A tryptophan on a β-strand was the bulkiest residue at the binding site of this target, a CheW-like domain-containing protein from Sandaracinus amylolyticus. Every structure and binding effect described here was computed, not measured.

Target sequence: MSRVVLLSHDGVRCALPASQVVRASGSGSDDERPVALFRREPDASVRDVRSLWVRTGAGERRVDCAEARFDWLSEERLFALPDLLRDAMALPHVVGVAEMDDVGLVWLVDLDLFSGSSAR

Starting 68-residue minibinder: MKVEAFLKIEYDKENPKFLKIILKAENENGNIIKLELEVKDLSKEERKKKIKEFLEKAEKEVEKLKKQ

Backbone model:
């Protein structure tokens, strides 16, 4: 069982290891530009912006989200992407799917794999 | 041959438990596959089974696409 942060980012629900979250703040006003973890969908006209500072493979980054909370993820609820599929993924930090009791399916994200560039 | 895959989860705002998982993948020759799974009105056990089967099928299809 591992501790995660469950959040909604760019209209996508995802969970990431809590150890990768450095700090949280209200609406971001820092100089640094927030990163996008997924493809942006035109839609969400209303949302509260919360900023998470996260440790990634590309350094510390700001991720803006509509909501964020801690939760626990047991391995029985985790569906890792098979190796060949993971190697082909356009978004290498997307590593699986998890089923969370009160929200349904979410993406599993490992920000150690976030680079924003091509695979090596 | 290189293959690029993308996964997406879609949900219905009126029915937040209705989810669709979509895999799209394309190789360098422009060959494309698209797989979809709907998880609606399924028990937890049935969803686990269907998700595992979908991901295994997606891996097989990506493997085939690498040879096209």

That tryptophan, target W107, and nearby L105 met the binder's first strand, which also paired backbone to backbone with target A88 and A90. The binder's helix lay across target F79, P82 and L84. Each mutant was made from, and compared with, the best design so far, called the incumbent.

The first mutant was K44P+R47Q+K52L+E59A. Binder K44 had sat near the like charge of target R77, R47 had formed a salt bridge with target E99, and K52 had touched target F79. E59 had rested on target P82 and L84, hydrogen-bonding to the latter's backbone. What followed for predicted binding was impairment. Q47 moved to target L105, and A59 kept only P82. Losing the polar contacts may have outweighed any relief from repulsion, and proline can also disturb a helix.

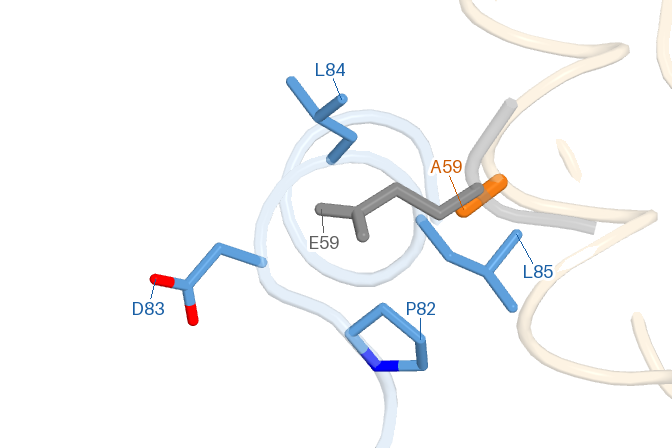
E59A is shown with target P82, D83, L84 and L85, with the old side chain gray, the new one orange and target residues blue. Each close-up shows one of several predicted models, with close polar atoms joined by dashes; the text follows the consensus of the predictions, so the two can differ.

In A5F+E26F, the binder's A5 had supplied the backbone hydrogen bonds to target A88 and A90 and touched M89, while E26 had no lasting contact. The target was predicted to be held more weakly. F5 retained only side-chain contact with A88, and binder V3 and E4 lost their contacts too. The ring probably pushed the paired backbones apart.

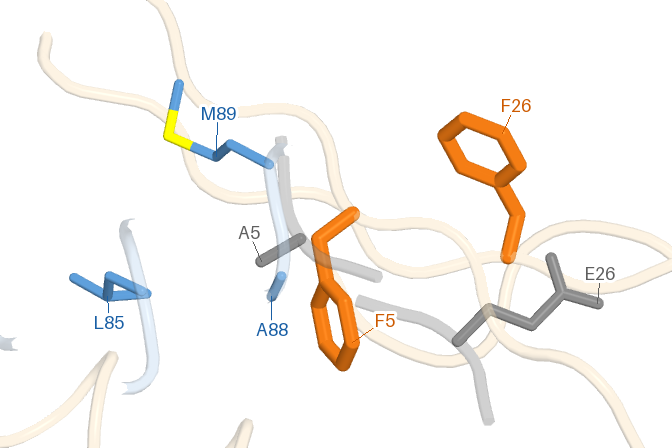
A5F+E26F is shown with target L85, A88 and M89.

F6M+R47M replaced a phenylalanine that grazed target R39 and the arginine paired with target E99. It was expected to lower affinity sharply. Neither methionine found a steady partner, and the start of the binder's first strand lost contacts with target A88, M89 and A90. Methionine cannot form a salt bridge, which may explain part of the drop.

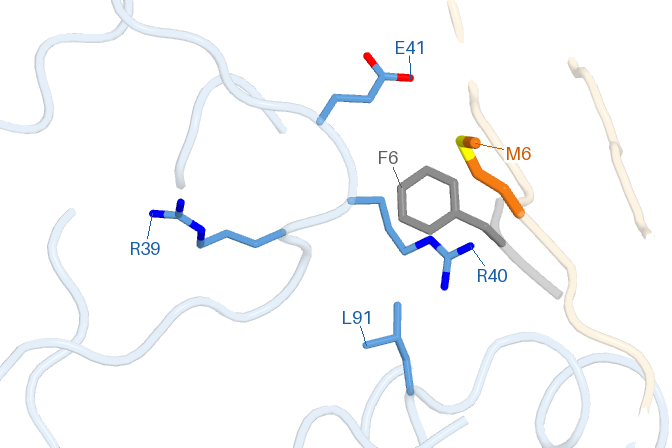
F6M is shown with target R39, R40, E41 and L91.

L19F+I21L changed two residues on the binder's second strand, both resting on target L105. Incorporating them boosted predicted affinity, and this mutant became the incumbent. Both new side chains still touched L105, and binder P16 gained target V103, though binder I51 lost L105. The pair plausibly fitted around the target's leucine more snugly, but neither change was tested alone.

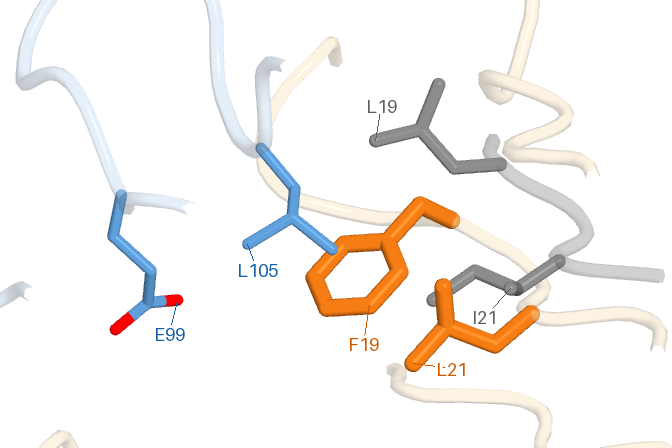
L19F+I21L is shown with target E99 and L105.

Next came K8Y+Y11L+I32K+E56K. Binder K8 had brushed target W107, Y11 had touched target L105 and hydrogen-bonded to its backbone, and I32 and E56 had no steady partners. In the model, the set appeared to enhance binding, and it was carried forward. L11 kept the L105 contact without the hydrogen bond, Y8 still only brushed W107, and neither lysine engaged the target. Binder L23 gained contact with target L85 and R47 settled against target E99, while L7 stopped packing on W107. Better seating overall may have helped, but no single change could be credited.

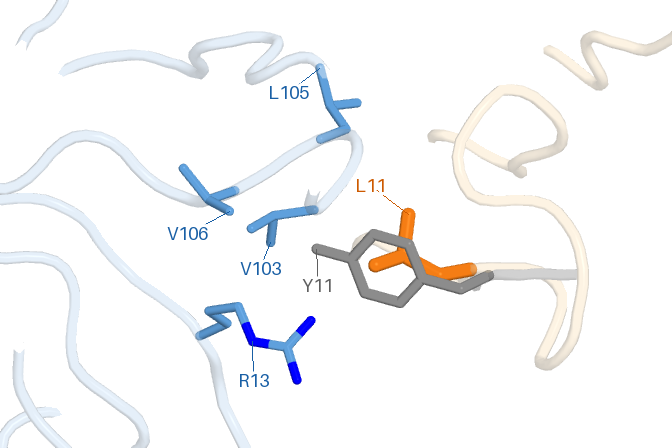
Y11L is shown with target R13, V103, L105 and V106.

In E4Q+R47K+L55F+A58E, the outgoing E4 and R47 had formed salt bridges with target R39 and E99, respectively. L55 had covered target F79 and P82, and A58 had grazed target L85. The variant's predicted grip loosened greatly. Both bridges vanished, F55 merely skimmed L85, E58 found no partner, and binder A5 lost its hydrogen bond to target A90. Larger side chains on the helix may have displaced the binder.

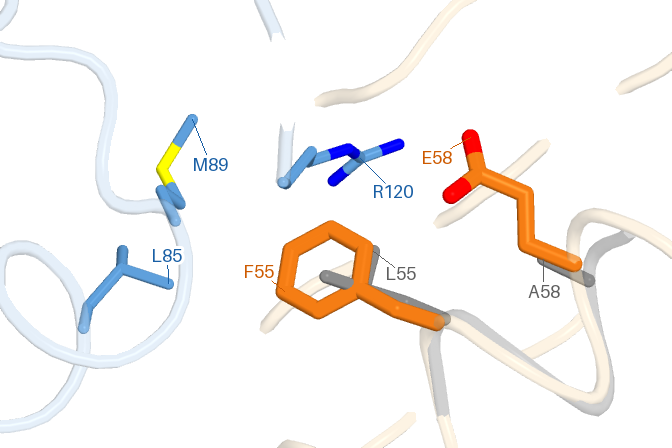
L55F+A58E is shown with target L85, M89 and R120, with the old binder laid onto the new pose.

The binder was then changed by F6Q+L7H+F19L+E59R. F6 had touched target A90, L7 had made a backbone hydrogen bond to target W107, F19 had covered target L105, and E59 had held target P82 and L84. Severe impairment of binding was predicted. No reliable bound arrangement emerged, so new contacts could not be read. Putting polar residues into a nonpolar stretch of the first strand was one possible cause.

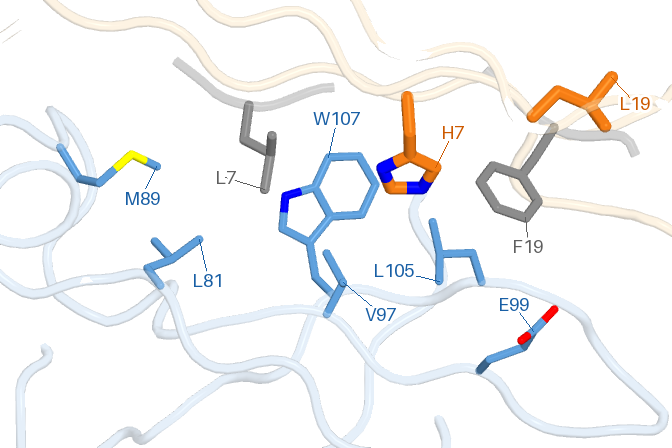
L7H+F19L is shown with target L81, M89, V97, E99, L105 and W107, with the variant laid onto the earlier design's pose.

A5W+F6M+K48E+K52Y altered the backbone-pairing alanine, its neighbor on target A90, and two lysines lying against target F79. With these changes, the target was predicted to be held far more weakly. The binder could not be placed with confidence. As with phenylalanine earlier, a ring at position 5 probably obstructed the pairing, though the other changes could have contributed.

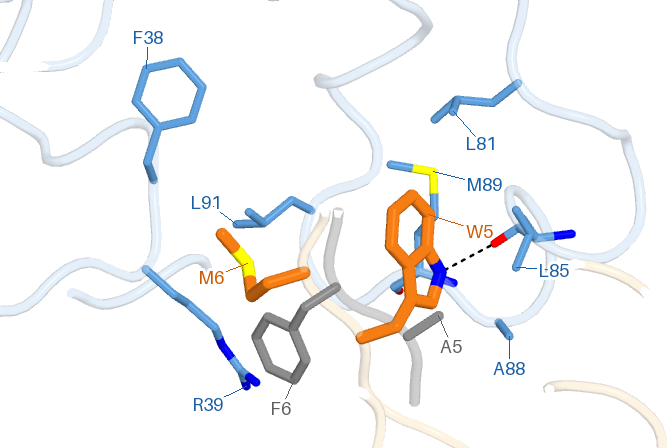
A5W+F6M is shown with target F38, R39, L81, L85, A88, M89 and L91.

In I9L+E59Y, binder I9 had spanned target L105, V106 and W107, and E59 had hydrogen-bonded to target L84. The pair was expected to lower affinity substantially. Both replacements touched the same residues as before, but the hydrogen bond disappeared, and binder R47 and L55 lost packing against target E99 and P82, respectively. These shifts hardly explained so large a drop. Isoleucine's branched shape, well suited to strands, may have mattered.

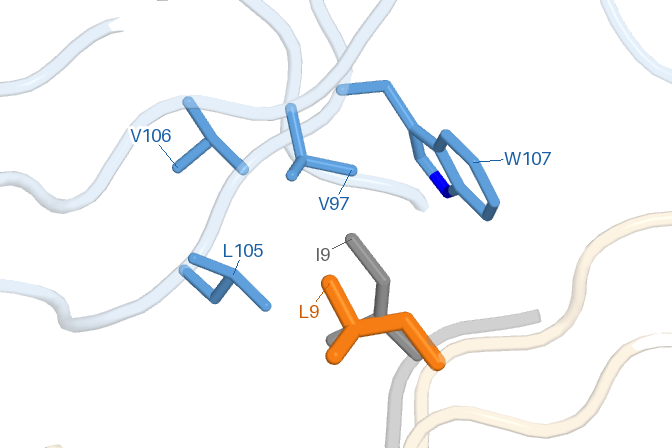
I9L is shown with target V97, L105, V106 and W107.

A5Y+R47K again changed the alanine paired with target A88 and A90 and the arginine bridged to target E99. Incorporating it greatly reduced predicted affinity. No trustworthy complex was obtained. Phenylalanine, tryptophan and tyrosine at position 5 had now all accompanied losses, suggesting too little room for a ring.

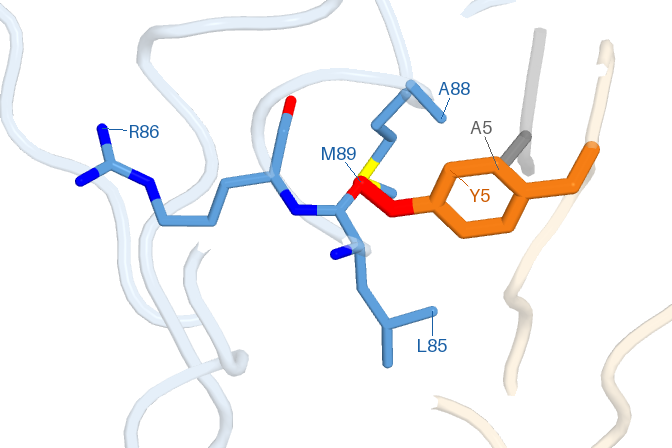
A5Y is shown with target L85, R86, A88 and M89.

L11V+L23R+K44L+I51L replaced binder residues that touched target L105, touched L85, sat near R77 and touched F79, respectively. As modeled, it appeared to impair binding severely. The binder's position was too uncertain to assign contacts. Arginine at 23 was a plausible culprit, since it put a charge where leucine had met leucine.

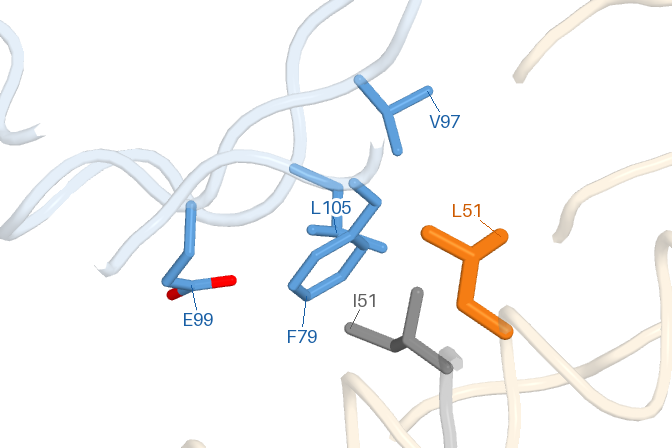
I51L is shown with target F79, V97, E99 and L105.

In L21M+V62I, binder L21 had rested on target L105, while V62 had only skimmed target L84, L85 and A88. The predicted grip neither tightened nor loosened, so the incumbent stayed. M21 reached target V97 as well as L105, and I62 sat more firmly on L85 and A88, but binder E59 lost its hydrogen bond to L84. The gains and the loss may have canceled.

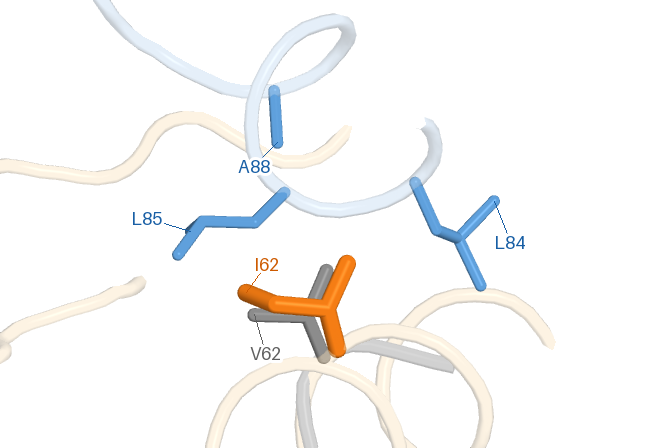
V62I is shown with target L84, L85 and A88.

The next mutant was V3E+E4D+I9V+E59G. Binder V3 had touched target A88, E4 had engaged target R39 and A90, I9 had spanned target L105 to W107, and E59 had held target P82 and L84. A large impairment of predicted binding followed. D4 made no salt bridge, V9 lost target V106, E3 and G59 made only glancing contacts, and binder A5 lost its bond to A90. The shorter side chains probably left gaps, and glycine tends to destabilize helices.

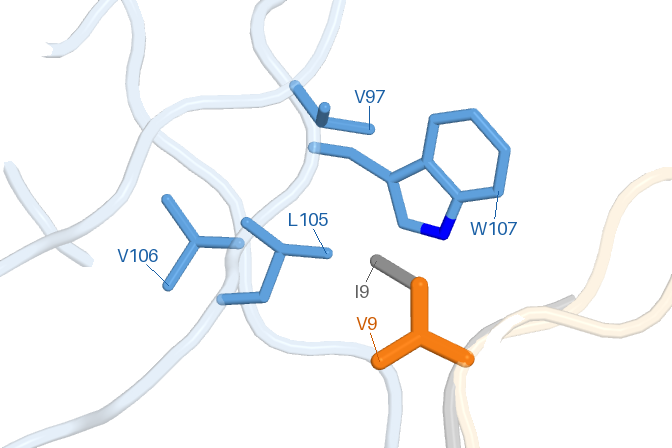
I9V is shown with target V97, L105, V106 and W107.

R47K+I51V changed the binder's partner for target E99 and a residue on target F79. The target was predicted to be held more weakly. K47 kept the salt bridge but no longer packed against E99, V51 still touched F79, and binder P16 lost target V103. Charge alone was perhaps insufficient, since arginine also offers a broad, flat surface, although the smaller valine could share the blame.

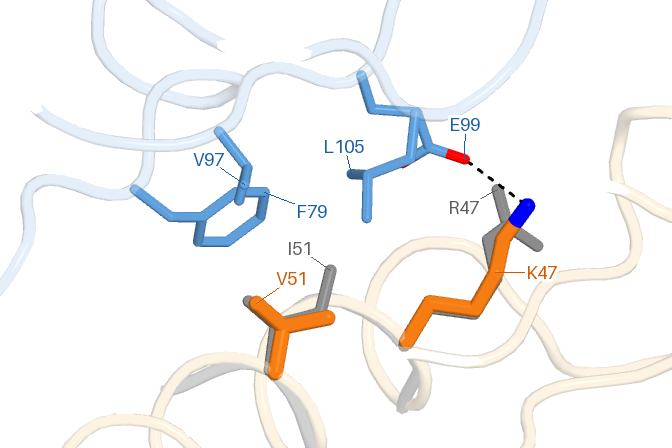
R47K+I51V is shown with target F79, V97, E99 and L105.

L11T+E63S replaced binder residues resting on target L105 and L84, respectively. It was expected to leave affinity about intact, and was not kept. Both contacts became marginal, binder E4 lost its salt bridge to target R39, and binder P16 gained target D102. Neither position, nor that bridge, seemed to carry much of the interface.

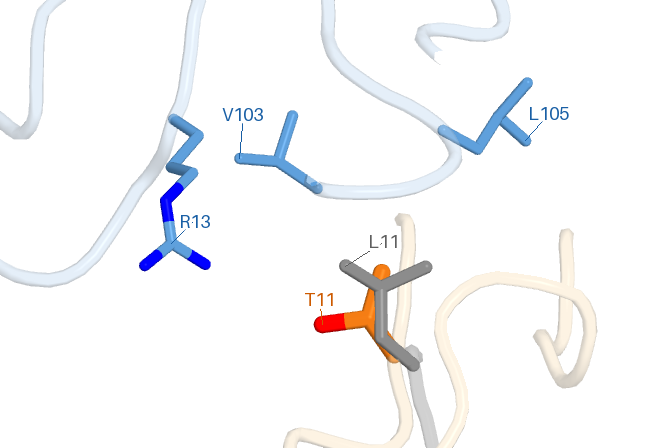
L11T is shown with target R13, V103 and L105.

E4Y+R47H changed the binder's salt-bridge partners for target R39 and E99. Incorporating it reduced predicted affinity steeply. Y4 lost R39 and target A90, only grazing A88. H47 touched and hydrogen-bonded to E99, but histidine is mostly uncharged, and a new bridge from binder K44 to target D101 evidently did not compensate. Since the R39 bridge had seemed dispensable, losing arginine or fitting tyrosine beside the paired backbone was the likelier cost.

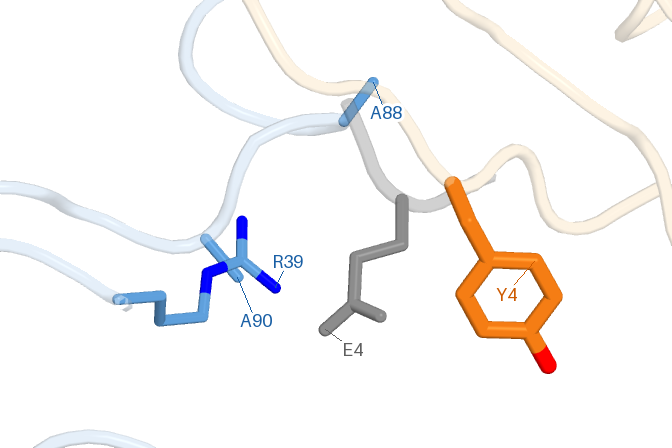
E4Y is shown with target R39, A88 and A90.

The best design overall combined L19F+I21L with K8Y+Y11L+I32K+E56K. It was predicted to bind far better than the start, through a confidently modeled interface.

Final sequence: MKVEAFLYIELDKENPKFFKLILKAENENGNKIKLELEVKDLSKEERKKKIKEFLKKAEKEVEKLKKQ

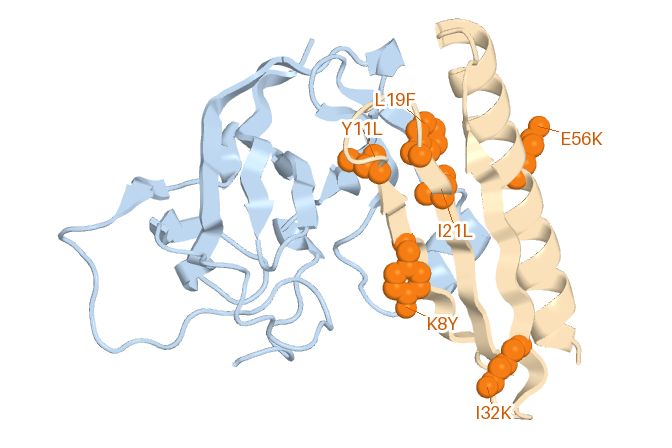
The final complex is shown with the target pale blue, the binder pale orange and side chains differing from the start as orange spheres.

The predictions favored a binder whose first strand lay close against the target, with small A5 pairing with target A88 and A90, the L7 backbone bonded to target W107, and branched I9 spanning target L105 to W107. They favored nonpolar cover for target L105 from F19 and from leucine or methionine at 21, with L23 against target L85. On the helix, they favored R47 facing target E99, I51 and L55 over target F79, and E59 beside target P82 and L84. Binder positions 11, 62 and 63 appeared more forgiving.

The things to avoid were rings at position 5, polar or charged groups in the nonpolar contacts, and replacements for R47 or E59, since every mutant altering either one was predicted to bind less well. All changes came in groups, so these preferences remained inferences about individual positions.